The target is an NTP transferase domain-containing protein from Thermococcus sp., possibly just one domain of it: MAMPKTAVILAAGLGTRMGGKPKGLLKVAGREILYRTMTLLQRNGVERFVIVTNERYAPLYREFLERHGFTAELVINPEPEKGNGHSLHLAKGTVSGKFVLVMSDHVYS

The starting design is a 77-residue minibinder: MEDKILEVDIDIEENNVTVKEIIKIGKGPELTEEIDIPLDELGEYMDRMEKIAEKYGLPPIFIFDNDSLEKLKKSLN

Folding the sequences together gives this model.
């Protein structure tokens, strides 16, 4: 089965004890977790990214995308405390058919 | 070298979820397994898959259909 062409990345959760920095932008061995995820997905056929984030983190994700030359649609969840289900609901209008779902705060090593 | 990918294709019908786990290593044959789980166990299943993928360095790629989003929303925290 071919990989869906669209991936939704849930990235609206607020960090704790790390100064509010998003976990997906933390580096493991010199590279952001999300960079590793996005490049893997691109190599395997994903063409379009939707990142659901919050107002505090949106500028950080924009800088990350620009620095690495990624293109992604940012969707702002104004109520991140409502959890990942709400974030996914906000992305509903941006996808059709099959899509990849990734939570940005999961670490792969 | 070649990418190792764990695809987890999730098909939600009523209160039953059919999960197709597909391991792809490069261009070789795919290893596939299929199970059924109750919808209310989907969240715990996804958490378990993330932990397994972390342990073995095999990141899970969950695949859903947009038609399932309302039921999936209820299964996430």
């Amino acid at each position: 089965m071919a990989m869906p062409k669209t991936a939704v990345i849930l990235a609206a959760g607020l960090g704790t004890r790390m100064g509010g920095k998003p976990k997906g932008l933390l580096k493991v061995a010199g590279r952001e977790i999300l960079y590793r995820t996005m490049t893997l997905l691109q190599r395997n056929g994903v063409e379009r990214f939707v990142i659901v984030t919050n107002e505090r983190y949106a500028p950080l994700y924009r800088e990350f995308l620009e620095r690495h030359g990624f293109t992604a649609e940012l969707v702002i969840n104004p109520e991140p405390e409502k959890g990942n289900g709400h974030s996914l609901h906000l992305a509903k209008g941006t996808v059709s058919g099959k899509f990849v779902l990734v939570m940005s705060d999961h670490v792969y090593s | 070298m070649e990418d190792k990918i764990l695809e987890v294709d999730i098909d939600i019908e009523e209160n039953n979820v059919t999960v197709k786990e597909i391991i792809k290593i490069g261009k070789g044959p795919e290893l596939t397994e299929e199970i059924d789980i109750p919808l209310d166990e989907l969240g715990e299943y996804m958490d378990r898959m993330e932990k397994i993928a972390e342990k073995y360095g095999l990141p899970p790629i969950f695949i859903f259909d947009n038609d399932s989003l309302e039921k999936l929303k209820k299964s996430l925290n």

The site centers on the target's strand from Lys98 to Val102, which pairs with the binder's fourth strand. The binder's second helix lies along the target's Asn84 to Lys92, while other contacts reach the target's N-terminus, its helix around Leu40, and the loop holding His106 and Tyr108. All structures and binding effects here are computed, and none is an experimental finding. Each round makes substitutions in the incumbent, the best design so far.

Round 1: what does Lys24Arg do? Lys24, on the binder's second strand, hydrogen-bonds to the backbone of the target's Met1.

Prediction: The variant is about as likely to bind as the starting design, which stays the incumbent. Arg24 bonds to the target's Asn44 instead, so one peripheral hydrogen bond seems simply to replace another.

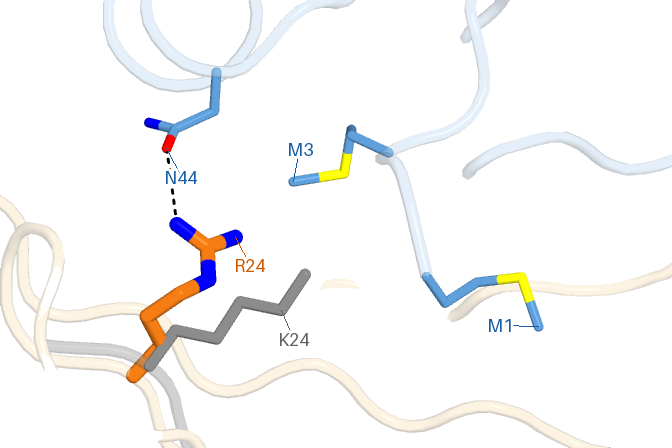
Lys24Arg near the target's Met1, Met3 and Asn44, with the old side chain gray, the new one orange and target residues blue. In every panel, a dashed line is a polar contact in that particular model; the text counts only contacts that most of the models share.

Round 2: how about Glu7Asp? Glu7 sits on the binder's first strand and only grazes the target's Met1 and Met3.

Prediction: By the model, this design is far less likely to bind, and it is dropped. No reliable placement on the target emerges, which such faint contacts do not explain. Aspartate suits strands less well than glutamate, so the cost may lie in the binder's own fold.

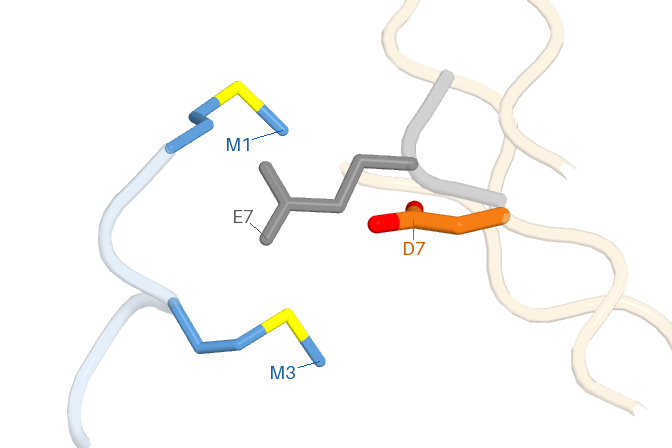
Glu7Asp beside the target's Met1 and Met3.

Round 3: what happens with Phe64Asp? The binder's Phe64, on the fourth strand, makes a backbone hydrogen bond with the target's Phe99 and rests against Phe99 and Leu101.

Prediction: Binding becomes far less likely, and the incumbent stays. The model cannot dock the variant with any certainty. A carboxylate between greasy side chains would give up water without gaining a partner, probably disrupting the strand pairing too.

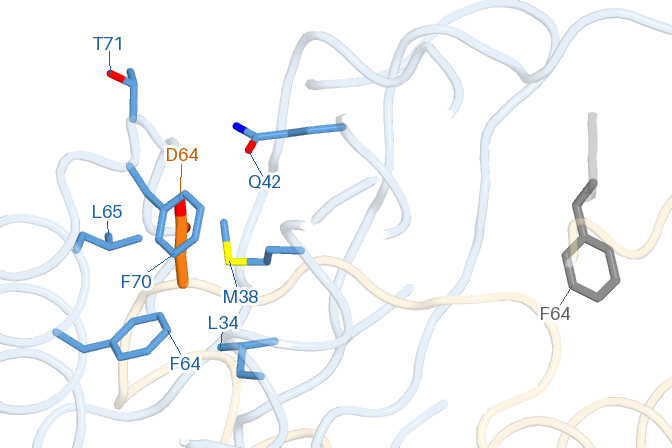
Phe64Asp laid onto the incumbent's pose, with the target's Leu34, Met38, Gln42, Phe64, Leu65, Phe70 and Thr71 drawn.

Round 4: what comes of Pro60Glu + Leu72Asn? The binder's Pro60 starts the fourth strand and touches the target's Tyr108. Leu72, on the second helix, lies against the target's Leu88.

Prediction: The pair leaves the design much less likely to bind and is discarded. There is no dependable pose to inspect. Both substitutions put polar groups where nonpolar ones made contact, and asparagine is also poor in helices, but the blame cannot be assigned to either alone.

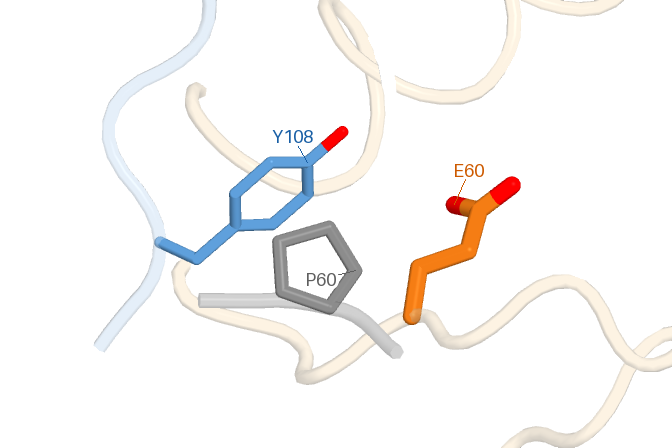
Pro60Glu next to the target's Tyr108.

Round 5: how does Lys73Ala fare? Lys73, on the binder's second helix, leans on the target's Gly85 and His89.

Prediction: The model rates this design more likely to bind, making it the new incumbent. Ala73 sits against the target's Gly85 and Leu88. Nearby, the binder's Glu70 gains a hydrogen bond to His89 and packing against Lys92, while its Asn77 bonds to the Gly85 backbone. A small, helix-friendly residue opposite a glycine probably lets the two helices nest more snugly.

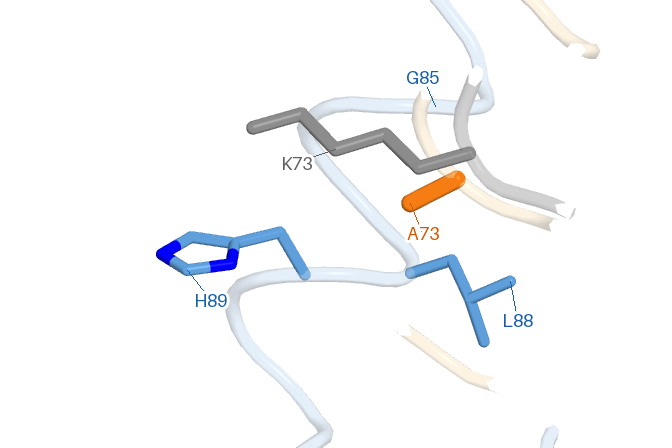
Lys73Ala facing the target's Gly85, Leu88 and His89.

Round 6: does Lys51Arg matter? Lys51, on the binder's first helix, has no lasting contact with the target.

Prediction: The odds of binding hardly move, so the substitution is not kept. Arg51 finds no steady partner either, as might be expected of a like-for-like swap off the interface. The binder's Asn77 loses its contacts with Gly85 at no evident cost.

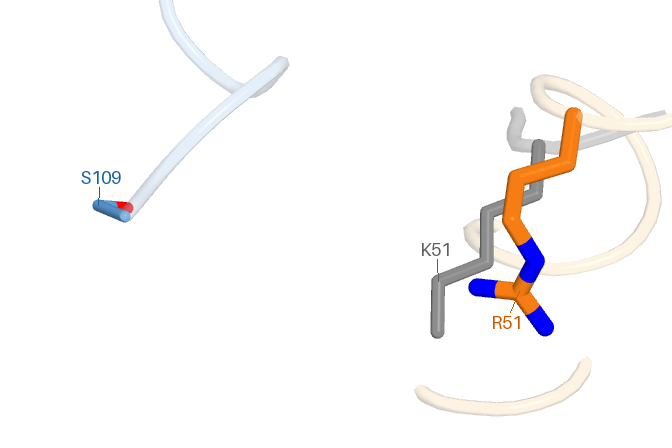
Lys51Arg shown with the target's Ser109.

Round 7: what about Asn66Phe? Asn66 begins the binder's second helix. It touches the target's Val95 and Ser96, hydrogen-bonds to the Val95 backbone, and pairs its own backbone with Gly97.

Prediction: This variant is about as likely to bind as the incumbent, which holds. Phe66 spreads over the target's Lys92, Val95, Ser96 and Gly97 and keeps the backbone pairing. The added surface may be offset by losing both the Val95 hydrogen bond and the packing of the binder's Glu70 against Lys92.

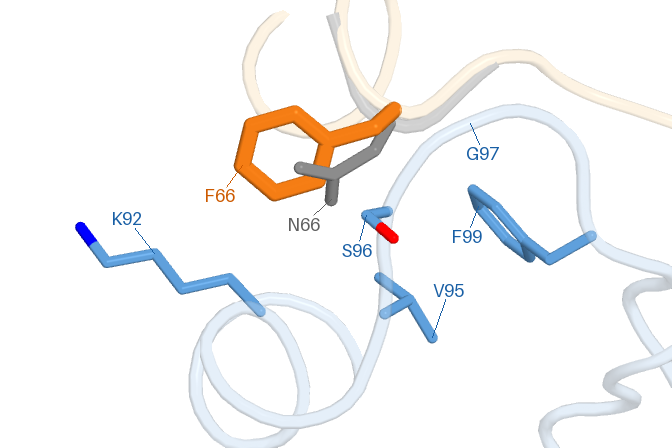
Asn66Phe among the target's Lys92, Val95, Ser96, Gly97 and Phe99.

Round 8: and Asn66Tyr? This replaces the same binder asparagine, with its contacts to the target's Val95, Ser96 and Gly97.

Prediction: The model sees no real change in the likelihood of binding, and Asn66 stays. Tyr66 covers the same residues as phenylalanine did, and its hydroxyl picks up no hydrogen bond to the target. This loop appears to accommodate a ring without rewarding it.

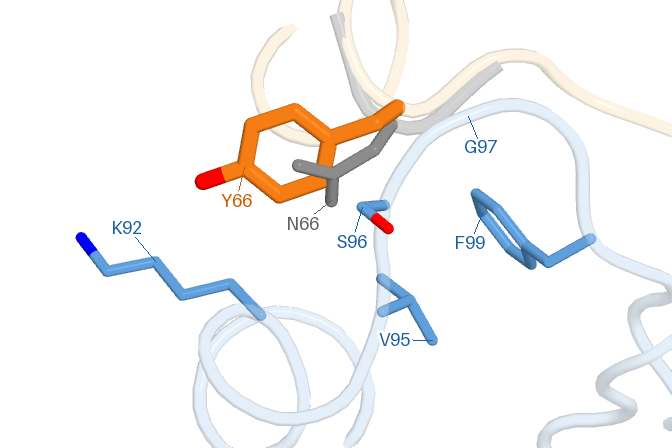
Asn66Tyr with the target's Lys92, Val95, Ser96, Gly97 and Phe99.

Round 9: what follows from Pro60Leu + Asn66Ser? In the incumbent, the binder's Pro60 no longer touches the target consistently, while Asn66 still holds the loop from Val95 to Gly97.

Prediction: Together they make the design more likely to bind, and both are carried forward. Leu60 reaches the target's His106. Ser66 gives up the Val95 hydrogen bond but adds one to the Gly97 backbone and touches Phe99. Elsewhere, the binder's Ile5 and Pro59 meet Leu40, and its Asp9 loses a salt bridge with Lys98. Extra nonpolar contact or serine's compact fit could account for the gain, since neither substitution is tested alone.

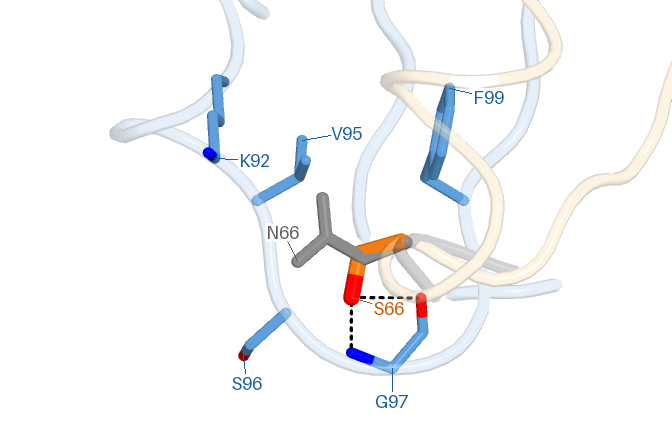
Asn66Ser beside the target's Lys92, Val95, Ser96, Gly97 and Phe99.

Round 10: where does Phe64Val lead? The binder's Phe64 still lies on the target's Phe99 and Leu101 in the paired strands.

Prediction: The result is more likely to bind, by the model, and takes over as incumbent. Val64 preserves the backbone bond and both packing partners. The binder's Met46 and Leu76 now reach the target's Met103, and its Ile63 meets Val100, although Ile61 loses Val102. Valine favors strands and, unlike aspartate, keeps the spot nonpolar, while its smaller size may let the surrounding surfaces close in.

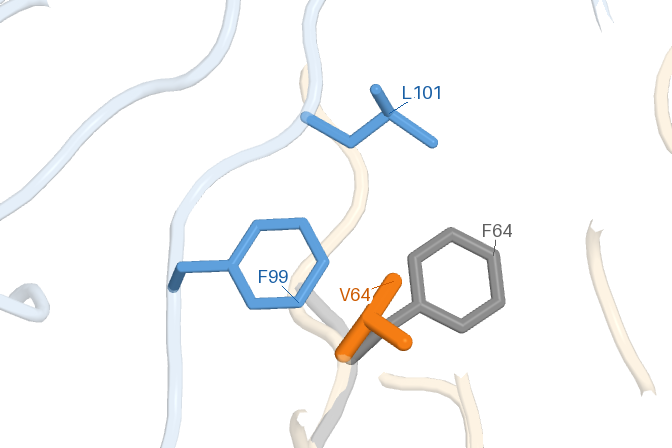
Phe64Val against the target's Phe99 and Leu101.

Round 11: what is the effect of Val64Leu + Ser66Asn? The binder's Val64 contacts the target's Phe99 and Leu101, and Ser66 touches Val95, Ser96 and Phe99 while bonding to Gly97.

Prediction: Binding is about equally likely, and the incumbent is retained. Leu64 keeps valine's partners and Asn66 restores the bond to the Val95 backbone, while the binder's Ile63 slips off Lys98 and Val100. Both positions seem to allow some latitude, though opposing effects could be cancelling.

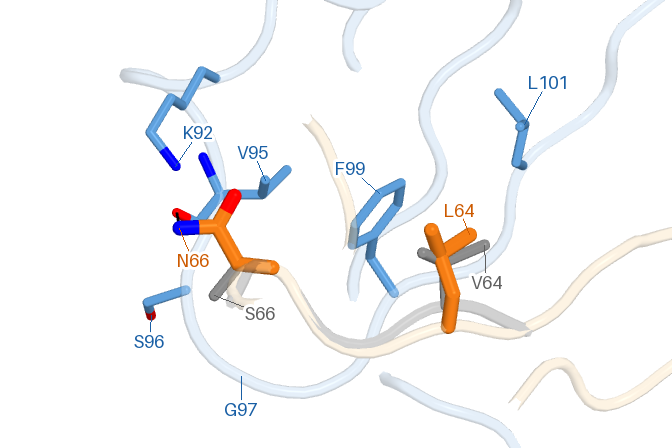
Val64Leu + Ser66Asn with the target's Lys92, Val95, Ser96, Gly97, Phe99 and Leu101.

Round 12: how does Glu70Trp play out? Glu70, on the binder's second helix, hydrogen-bonds to the target's His89 and forms a salt bridge with Lys92, also packing against it.

Prediction: The design comes out neither more nor less likely to bind, so Glu70 remains. Trp70 makes no sustained contact with the target. The lost polar links apparently contribute little, perhaps because water competes well for such groups.

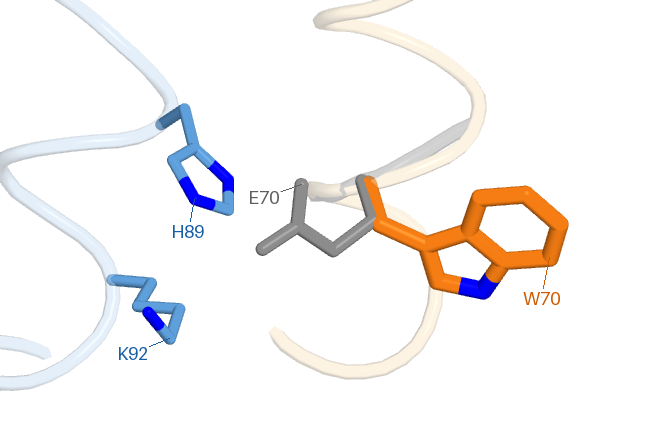
Glu70Trp near the target's His89 and Lys92.

Round 13: what does Pro59Arg bring? Pro59, in the loop before the binder's fourth strand, rests on the target's Leu40 and Tyr108.

Prediction: The modelled chance of binding is essentially unchanged, and the proline stays. Arg59 keeps Leu40, loses Tyr108 and brings its positive charge near the target's Arg36. A flexible side chain at the rim can presumably soften that repulsion in solvent.

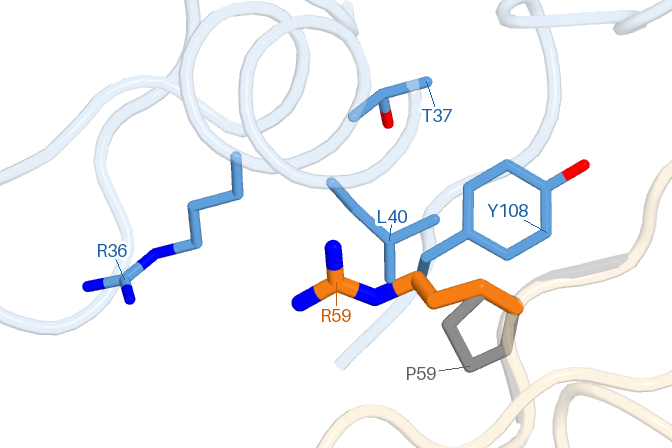
Pro59Arg among the target's Arg36, Thr37, Leu40 and Tyr108.

Round 14: what about Ile5Val + Leu69Phe? Ile5, on the binder's first strand, touches the target's Leu40. Leu69, on the second helix, fits among the target's Leu88, Lys92 and Phe99.

Prediction: This combination is less likely to bind and is set aside. Val5 still meets Leu40, and Phe69 extends its contacts to His89, Ala91 and Val95. However, the binder's Met46, Glu54 and Ile63 lose touch with Met103, His106 and Lys98, respectively. The ring may wedge the surfaces apart, though the shorter valine could share responsibility.

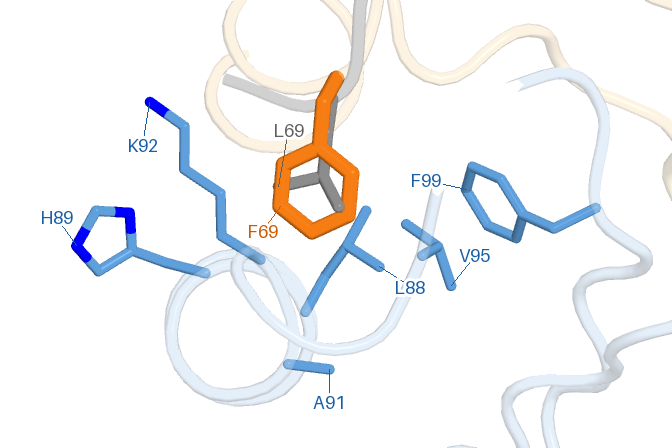
Leu69Phe surrounded by the target's Leu88, His89, Ala91, Lys92, Val95 and Phe99.

Round 15: do Glu30Lys + Lys74Ser make a difference? Neither Glu30, in a binder loop, nor Lys74, on the second helix, is in steady contact with the target.

Prediction: The model finds the variant about as likely to bind, and neither substitution is adopted. The new residues also stay clear of the target, which probably explains why even a charge reversal passes unnoticed.

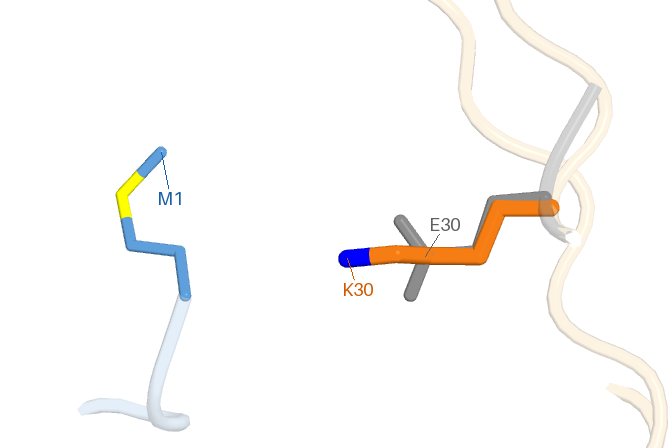
Glu30Lys shown with the target's Met1.

Round 16: what results from Glu30Val + Met46Ser? The binder's Glu30 lies off the interface, while Met46, on the first helix, packs against the target's Met103.

Prediction: The likelihood of binding stays about level, and the incumbent stands. Val30 has no regular target partner and Ser46 only brushes Met103, suggesting that the methionine contact is dispensable.

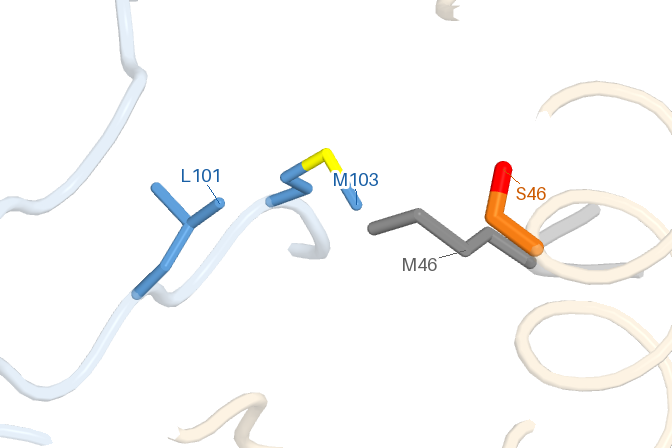
Met46Ser near the target's Leu101 and Met103.

The best design is the one from round 10, carrying Pro60Leu + Phe64Val + Asn66Ser + Lys73Ala. By the model, it is far more likely to bind than the starting design, and its interface is predicted with confidence.

Its sequence is: MEDKILEVDIDIEENNVTVKEIIKIGKGPELTEEIDIPLDELGEYMDRMEKIAEKYGLPLIFIVDSDSLEKLAKSLN

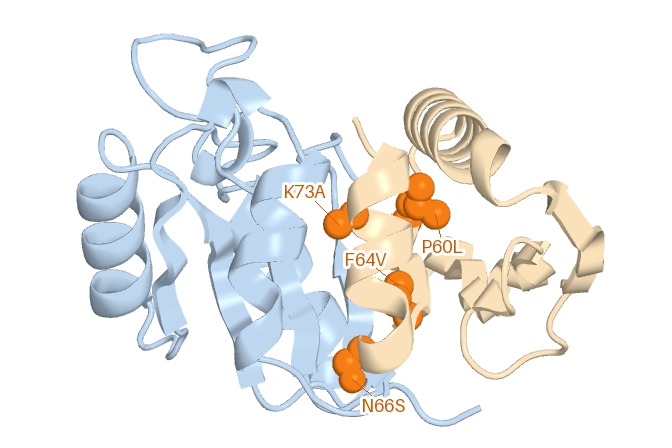
The final complex, with the target pale blue, the binder pale orange and the side chains that differ from the start as orange spheres.

The predictions favor a binder that pairs its backbone with the target's strand, through binder positions 62 and 64, and covers that strand with nonpolar side chains such as Ile61 and Ile63. Position 64 needs a hydrophobic residue against the target's Phe99 and Leu101, with valine preferred to phenylalanine. Along the second helix, the favored pattern is leucine at 69 and 72 against the target's Leu88, and a small alanine at 73 opposite Gly85. Position 66 accepts varied side chains, all keeping the backbone bond to Gly97, and serine there is favored together with leucine at 60.

The predictions argue against aspartate at binder positions 7 and 64, against making 60 and 72 polar together, and against combining Phe69 with Val5. Positions 24, 30, 46, 51, 59, 70 and 74 tolerate the changes tried without benefiting. Overall, this target appears to reward a close, nonpolar fit around the paired strands and helices more than extra bulk or peripheral salt bridges.